The target is the Spo0E-like sporulation regulatory protein from Listeria.

Target sequence: MISERQKLLNSIYQQLATVRTHSERYAENVSEKMLNASNKELELILGDVISYQLDYERKMENHPPRRRGDYDYR

Starting nanobody, numbered sequentially along the chain: EVQLVESGGGLVQPGGSLRLSCVGSGRGVDNRPRGWYRQAPGQEPEFLARITFTGSTEYADSVKGRFTISRDLAKSTVYLQMDYLKPEDTAVYYCNARNFVLDRDAWGQGTQVTVSS

Modelled complex:
């Protein structure tokens, strides 16, 4: 049986696999926040990463970047 | 980009109730923790309540049992039900969408709540 924590980690890593293809700096920030995160903090991180990817997808539908990394968020 | 608009503030007598609303817009707004803070003149901002995208809630001890945060996902709206209001609850109330990873917040414009006879 997978623990609650492992379910959260798996969900975040699944999102990061996609996010890392266009936002390496943001993915690094996520990984750093995960190092000592509580389960509650992992829930916050998961929500943030999902929100970030949704925002990326909307912008790409309207204004595709010319170069890799143009979207990467500070 | 996330945008937040508060409503529902006003003048209420001690012991009364108000419900504040925070309408969110922008892609991904429902996936961010949404919360409420307040600030009285000359005071630092005070955290009140937060609801995460999974529906988990957190309350400051000062308002636990009197304030209830809830949401309507169909409207991207978060509510703060405030019961048994006291004069010390008088403040500008702000809703908030937290970006935990980047340590950034989006804020509404604020709505005034005044508890006075």
């Amino acid at each position: 049986m997978i623990s609650e924590r492992q379910k959260l980690l798996n969900s975040i890593y699944q999102q990061l696999a996609t996010v890392r293809t266009h936002s390496e700096r943001y993915a690094e920030n996520v990984s750093e926040k995960m190092l000592n995160a509580s389960n509650k903090e992992l829930e916050l991180i998961l929500g943030d990463v999902i929100s970030y990817q949704l925002d990326y997808e909307r912008k790409m539908e309207n204004h595709p970047p010319r170069r890799r990394g143009d979207y990467d968020y500070r | 980009e996330v945008q937040l608009v508060e409503s529902g503030g006003g003048l209420v007598q001690p012991g009364g109730s108000l419900r504040l609303s925070c309408v969110g817009s922008g892609r991904g707004v429902d996936n961010r923790p949404r919360g409420w803070y307040r600030q009285a003149p000359g005071q630092e901002p005070e955290f009140l309540a937060r609801i995460t995208f999974t529906g988990s809630t957190e309350y400051a001890d000062s308002v636990k049992g009197r304030f209830t945060i809830s949401r309507d996902l169909a409207k991207s709206t978060v509510y703060l039900q405030m019961d048994y209001l006291k004069p010390e609850d008088t403040a500008v109330y702000y809703c908030n969408a937290r970006n935990f990873v980047l340590d950034r917040d989006a804020w509404g414009q604020g709505t005034q709540v005044t508890v006075s006879s």

All structures and binding effects here are model predictions, and experiments could show something different.

## Leu102 to Pro

The mutant with Leu102 to Pro, in the binder's CDR3, is predicted to be a worse binder than the reference, which at this point is the starting design. Leu102 rests against the target's Tyr26, while the mutant has no reliable bound structure. Proline shortens the side chain's reach and constrains the backbone, and either could disturb the loop. Leu102 stays.

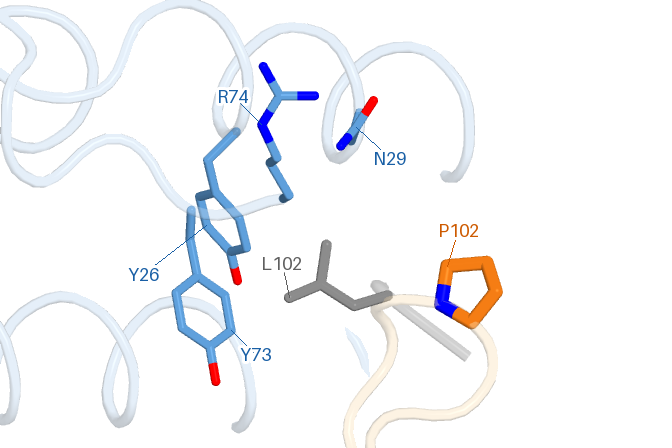
Leu102 to Pro, overlaid on the reference pose near target Tyr26, Asn29, Tyr73 and Arg74, with the old side chain gray, the new one orange and target residues blue. Only one of the repeated predictions is pictured each time, with dashes for its possible hydrogen bonds; some don't hold up in repeat predictions, and the text doesn't count them.

## Arg104 to Trp

With Arg104 to Trp in CDR3, the binder's modelled hold on the target is weaker. Arg104 donates a hydrogen bond to the backbone of Arg74, the target's C-terminal residue. The mutant cannot be placed with confidence, so the cause is uncertain, but a rigid aromatic ring may be a poor replacement for a flexible, charged side chain here. The reference keeps Arg104.

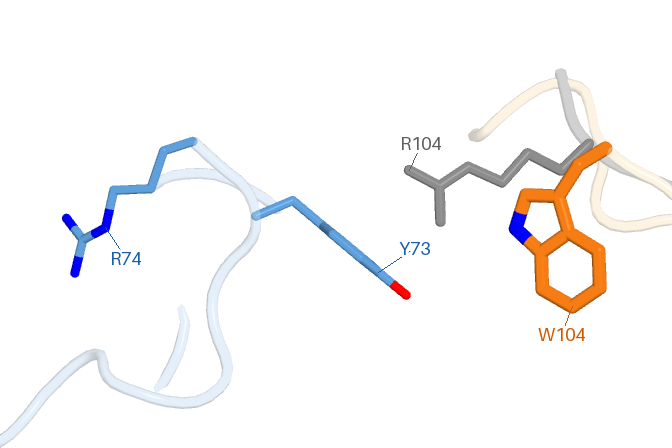
Arg104 to Trp, with target Tyr73 and Arg74.

## Glu58 to Arg

Substituting Glu58 to Arg in CDR2 lowers the predicted affinity. The binder's Glu58 only grazes the target's Lys40, and no dependable pose emerges for the mutant. The charge reversal would put a positive group near that lysine, so repulsion is a plausible explanation, though there is little contact to support it. Glu58 is retained.

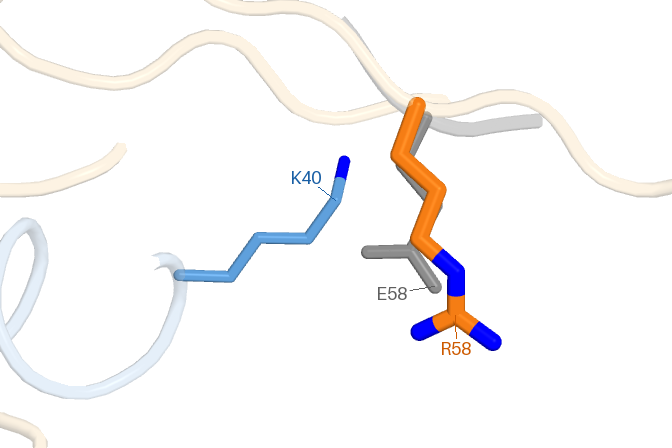
Glu58 to Arg, with target Lys40.

## Asn99 to Glu

The Asn99 to Glu mutant, altered in CDR3, is expected to bind more strongly than the reference. Both side chains make only marginal contact with the target's Asp48, and the binder's Arg104 loses its hydrogen bond to the backbone of target Arg74. These contacts do not explain the gain, especially as the substitution puts one acidic residue near another. The mutant becomes the reference.

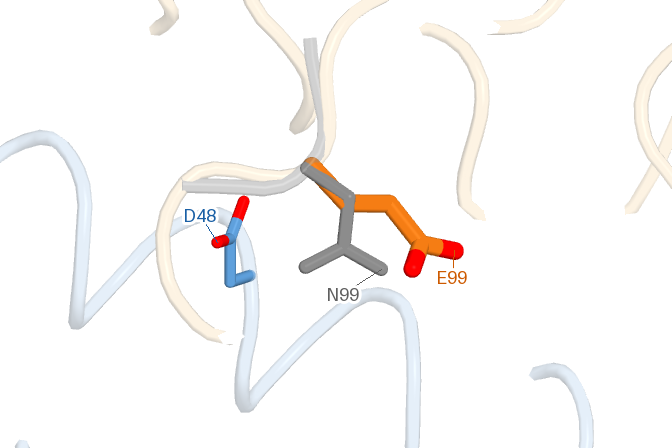
Asn99 to Glu, with target Asp48.

## Thr54 to Pro

Judged against the reference, Thr54 to Pro in CDR2 greatly diminishes computed binding. The binder's Thr54 lies against the target's Glu43 and forms a hydrogen bond with it. Proline has neither a hydroxyl nor a backbone NH to offer a carboxylate, and it may also distort the loop. The mutant's position on the target is too uncertain to separate these effects. Thr54 stays.

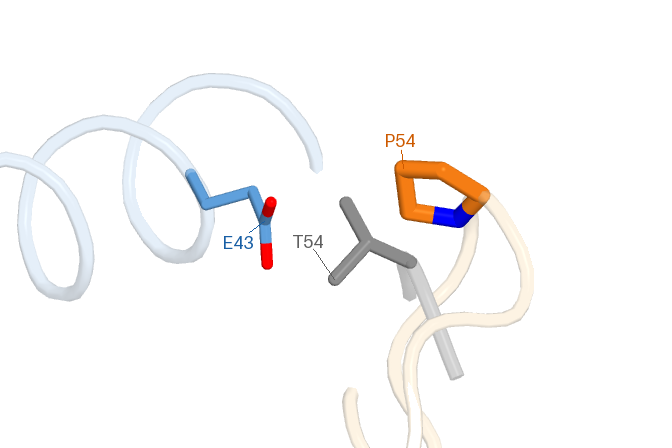
Thr54 to Pro, with target Glu43.

## Gly28 to Ala

The mutant carrying Gly28 to Ala in CDR1 is predicted to associate with the target less readily than the reference. Alanine preserves glycine's backbone hydrogen bond to the target's Ser51 and adds packing against that residue, but its neighbors rearrange. The binder's Arg27 gives up its contact with target Leu54 and its salt bridge to Glu61, instead lying against Asp55 and close to the like-charged Lys59. The binder's Asn31 also loses contact with target Gly47.

The added methyl group appears to shift the loop at a cost greater than the packing it supplies. Gly28 is kept.

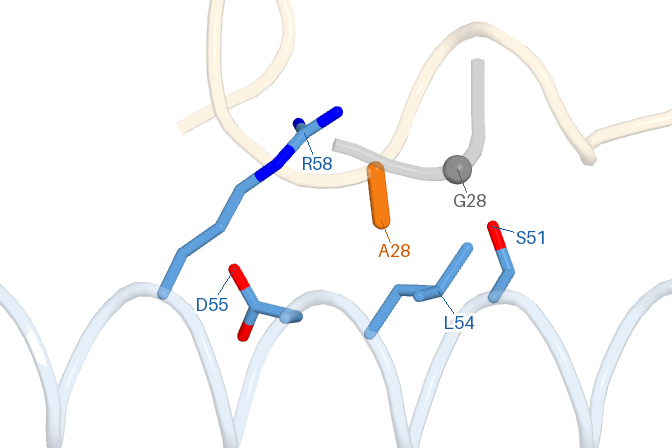
Gly28 to Ala, with target Ser51, Leu54, Asp55 and Arg58.

## Arg27 to Gln

Arg27 to Gln, also in CDR1, gives a poorer predicted binder than the reference. Arg27 lies along the target's Leu54 and Arg58 and forms a salt bridge with Glu61. The shorter, neutral glutamine merely brushes target Asp55, and the binder's Arg32 loses a hydrogen bond to target Ser51. Arginine's length and charge both seem useful here, and it remains in the reference.

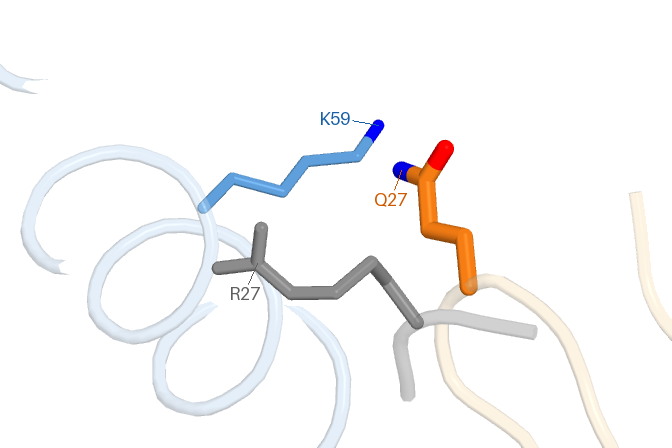
Arg27 to Gln, with the reference binder overlaid on the mutant's pose and target Lys59 drawn.

## Asn31 to Tyr

In the mutant with Asn31 to Tyr in CDR1, the predicted hold on the target is much stronger. Asn31 sits against the target's Gly47, Ile50 and Ser51. Tyrosine keeps these contacts and extends to Leu54.

These target residues lie on the same face of a helix, where the small glycine and serine leave room beside the hydrophobic isoleucine and leucine. A broad aromatic ring probably covers this surface better than a short polar amide does. The mutant becomes the reference, now carrying Tyr31 and Glu99.

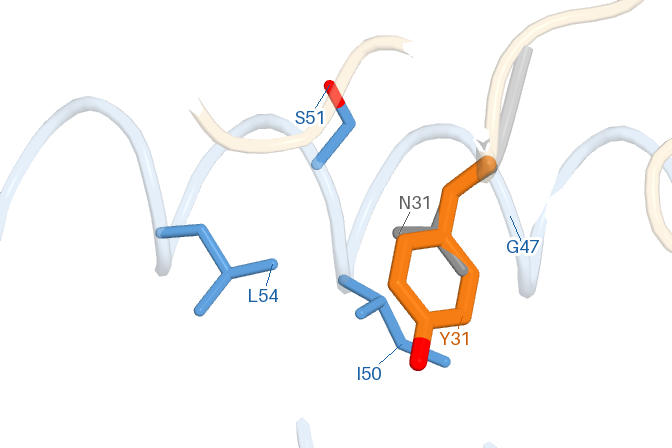
Asn31 to Tyr, with target Gly47, Ile50, Ser51 and Leu54.

## Thr54 to Ile

The CDR2 substitution Thr54 to Ile reduces modelled affinity. Isoleucine still packs against the target's Glu43, but threonine's hydrogen bond to that residue is gone. Both side chains branch at the beta carbon, so the comparison suggests that a similar shape is not enough and that the hydroxyl matters. The reference is unchanged.

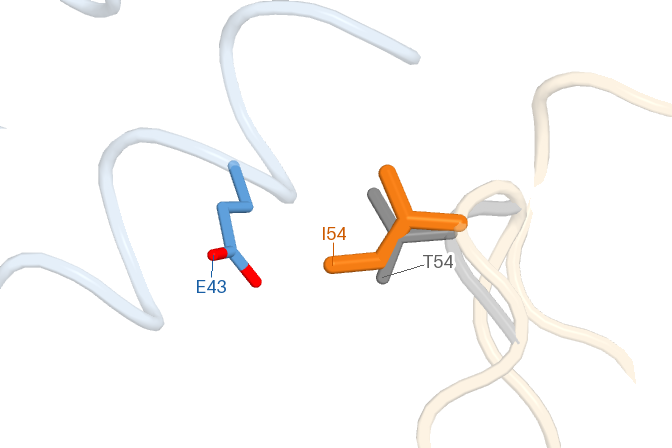
Thr54 to Ile, with target Glu43.

## Arg27 to Trp

The Arg27 to Trp mutant in CDR1 is expected to show weaker binding than the reference. Tryptophan keeps arginine's contact with the target's Arg58, but loses the packing on Leu54 and the salt bridge to Glu61. As with glutamine, a neutral side chain cannot pair its charge with the glutamate, and the extra bulk does not seem to compensate. Arg27 stays.

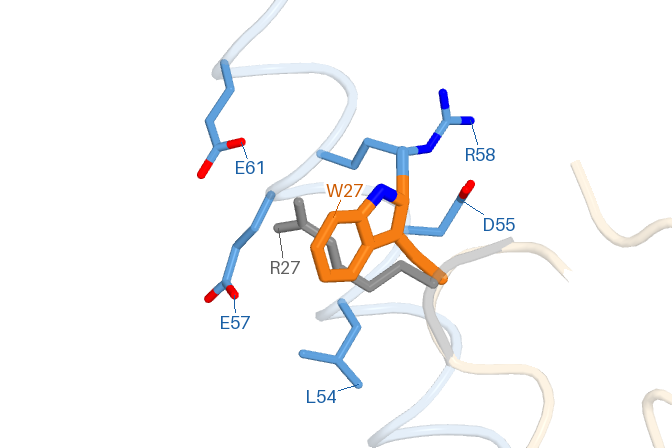
Arg27 to Trp, with target Leu54, Asp55, Glu57, Arg58 and Glu61.

## Val101 to Asn

Relative to the reference, Val101 to Asn in CDR3 sharply reduces predicted binding. Val101 nestles among the target's Tyr26, Asn29, Val30, Ile45 and Asp48, with a backbone hydrogen bond to Asp48. The mutant yields no trustworthy complex. Asparagine is close to valine in size, so polarity is the likely problem: its amide would have to shed water to enter a substantially hydrophobic site. Val101 is retained.

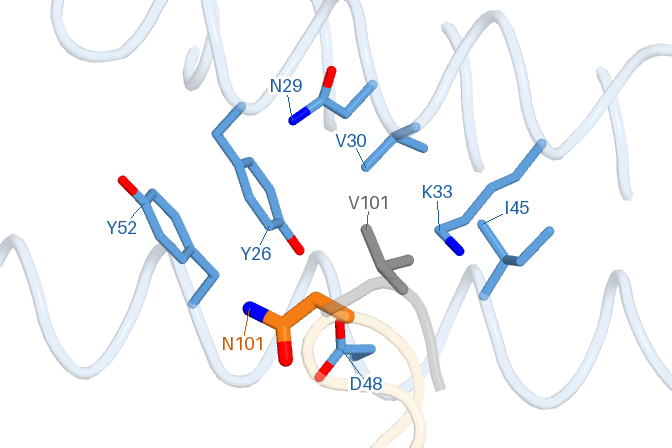
Val101 to Asn, with target Tyr26, Asn29, Val30, Lys33, Ile45, Asp48 and Tyr52.

## Thr54 to Tyr

With Thr54 to Tyr in CDR2, the binder is predicted to associate far less readily than the reference. Tyrosine touches the target's Glu43 but does not reproduce threonine's hydrogen bond, despite having a hydroxyl of its own. The neighboring binder residue Phe53 also comes away from target Leu46 and Gly47. The large ring probably holds its hydroxyl in the wrong place and displaces the loop. The substitution is dropped.

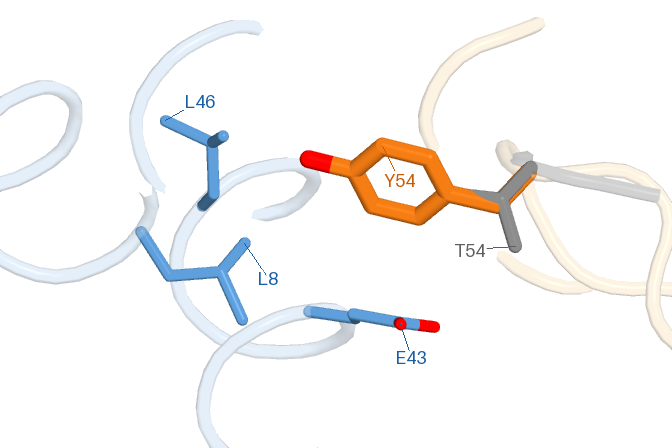
Thr54 to Tyr, with target Leu8, Glu43 and Leu46.

## Thr54 to Leu

Thr54 to Leu in CDR2 makes a worse binder than the reference, according to the prediction. Leucine keeps the packing against the target's Glu43 and loses the hydrogen bond. The binder's Thr52 forms a new hydrogen bond to Glu43, without offsetting the change. Taken with proline, isoleucine and tyrosine, this suggests that the position suits a small hydrogen-bond donor. Thr54 stays.

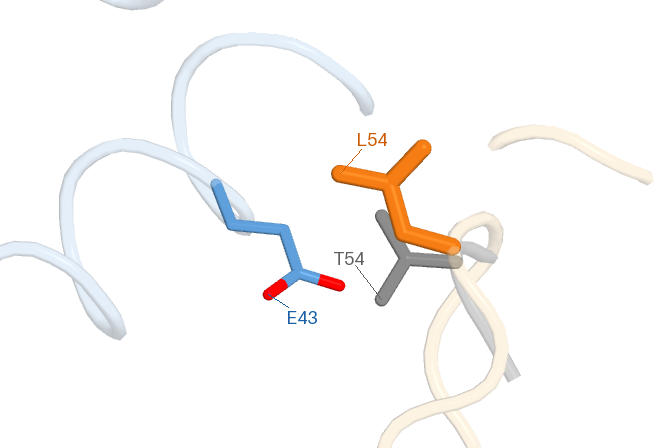
Thr54 to Leu, with target Glu43.

## Phe100 to Leu

In the CDR3 mutant Phe100 to Leu, the computed hold on the target is much weaker. Phe100 packs against the target's Lys33, Glu41, Leu44 and Ile45, and its backbone hydrogen-bonds to Asp48. Leucine retains all of this except the contact with Lys33. The size of the loss suggests that hydrophobicity alone is insufficient, and that the wider, flat ring is needed to fill the site and reach the lysine. Phe100 is kept.

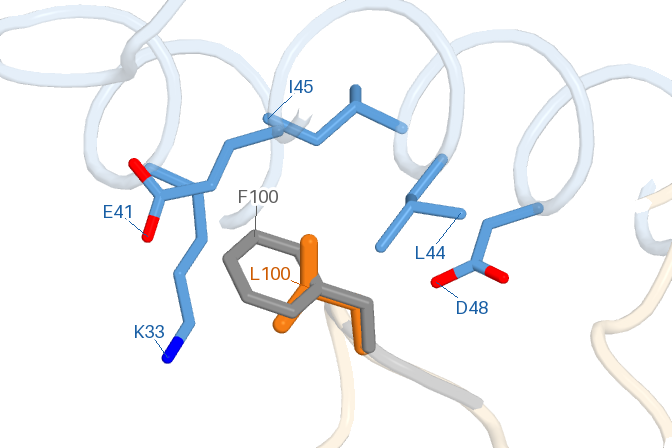
Phe100 to Leu, with target Lys33, Glu41, Leu44, Ile45 and Asp48.

## Phe53 to Ile

Changing Phe53 to Ile in CDR2 lowers predicted affinity by a large margin. Phe53 lies on the target's Leu46 and Gly47, whereas isoleucine only skims Glu43 and Gly47. Elsewhere, the binder's Arg32 gains packing on target Ser51 and its Asp103 gains a salt bridge to target Lys33, but these do not make up the difference. A flat ring can probably settle against the helix at a glycine in a way that a short, branched side chain cannot. Phe53 remains.

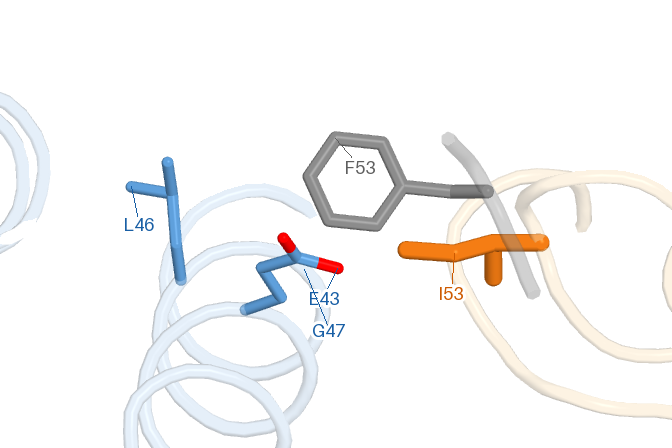
Phe53 to Ile, with target Glu43, Leu46 and Gly47.

## Pro33 to Leu

The Pro33 to Leu mutant in CDR1 is expected to bind more strongly than the reference. Proline makes only glancing contact with the target's Leu44, while leucine packs against it. The binder's Thr52 gains a hydrogen bond to target Glu43 and Phe53 gains packing on the same residue, although Arg27 loses contact with target Leu54. The longer hydrophobic side chain likely fills a gap, and removing proline may also let the loops settle differently. This mutant becomes the reference.

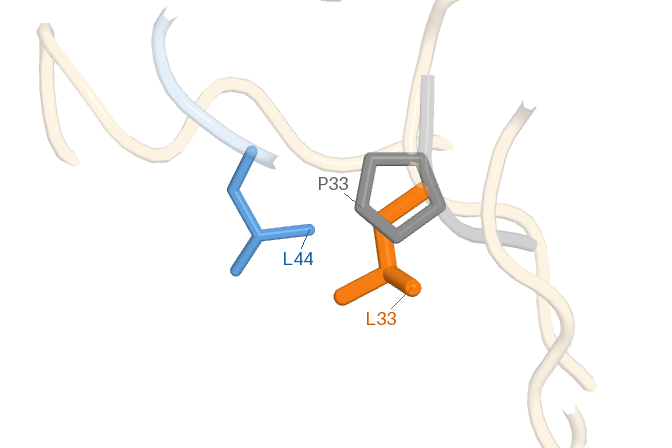
Pro33 to Leu, with target Leu44.

## The resulting design

The best design overall combines Asn31 to Tyr, Pro33 to Leu and Asn99 to Glu. It is predicted to bind far better than the starting nanobody, and its interface is modelled with confidence.

Final sequence: EVQLVESGGGLVQPGGSLRLSCVGSGRGVDYRLRGWYRQAPGQEPEFLARITFTGSTEYADSVKGRFTISRDLAKSTVYLQMDYLKPEDTAVYYCNAREFVLDRDAWGQGTQVTVSS

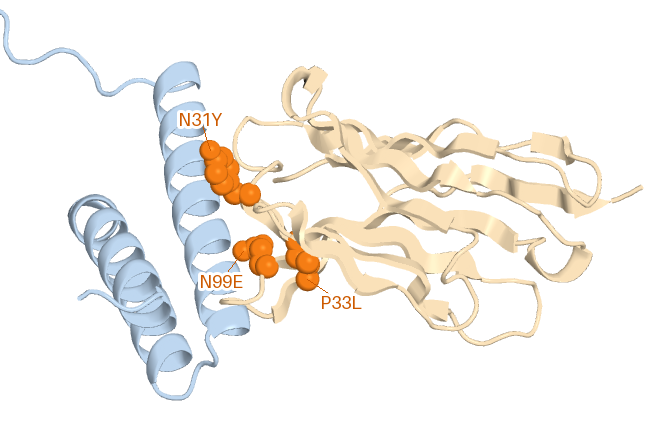
The whole final complex, with the target pale blue, the binder pale orange and the side chains that differ from the start shown as orange spheres.

## What this target wants

The predictions favor close hydrophobic and aromatic packing on the target's helices. In CDR3, this means an aromatic ring at binder position 100 against target Lys33, Glu41, Leu44 and Ile45, and a compact nonpolar residue at 101 among Tyr26, Val30 and Ile45. Both positions hydrogen-bond through their backbone to target Asp48. Beside them, binder Leu102 covers target Tyr26 and Asn29, and binder Asp103 pairs with target Lys33.

In CDR1 and CDR2, the predictions favor aromatic rings at binder positions 31 and 53, on the target surface running from Leu46 and Gly47 to Leu54, and leucine at 33 against target Leu44. Position 54 suits threonine, whose hydroxyl can bond to target Glu43, and position 28 suits glycine, close against target Ser51. Binder Arg27, Glu58, Glu99 and Arg104 are also preferred over the alternatives tried, though none is a main contact in the final complex.

The changes to avoid, on these predictions, are smaller aliphatic replacements for Phe53 or Phe100, a polar side chain at 101, proline at 54 or 102, and any bulky or nonpolar residue at 54 that gives up the hydrogen bond to the target's Glu43.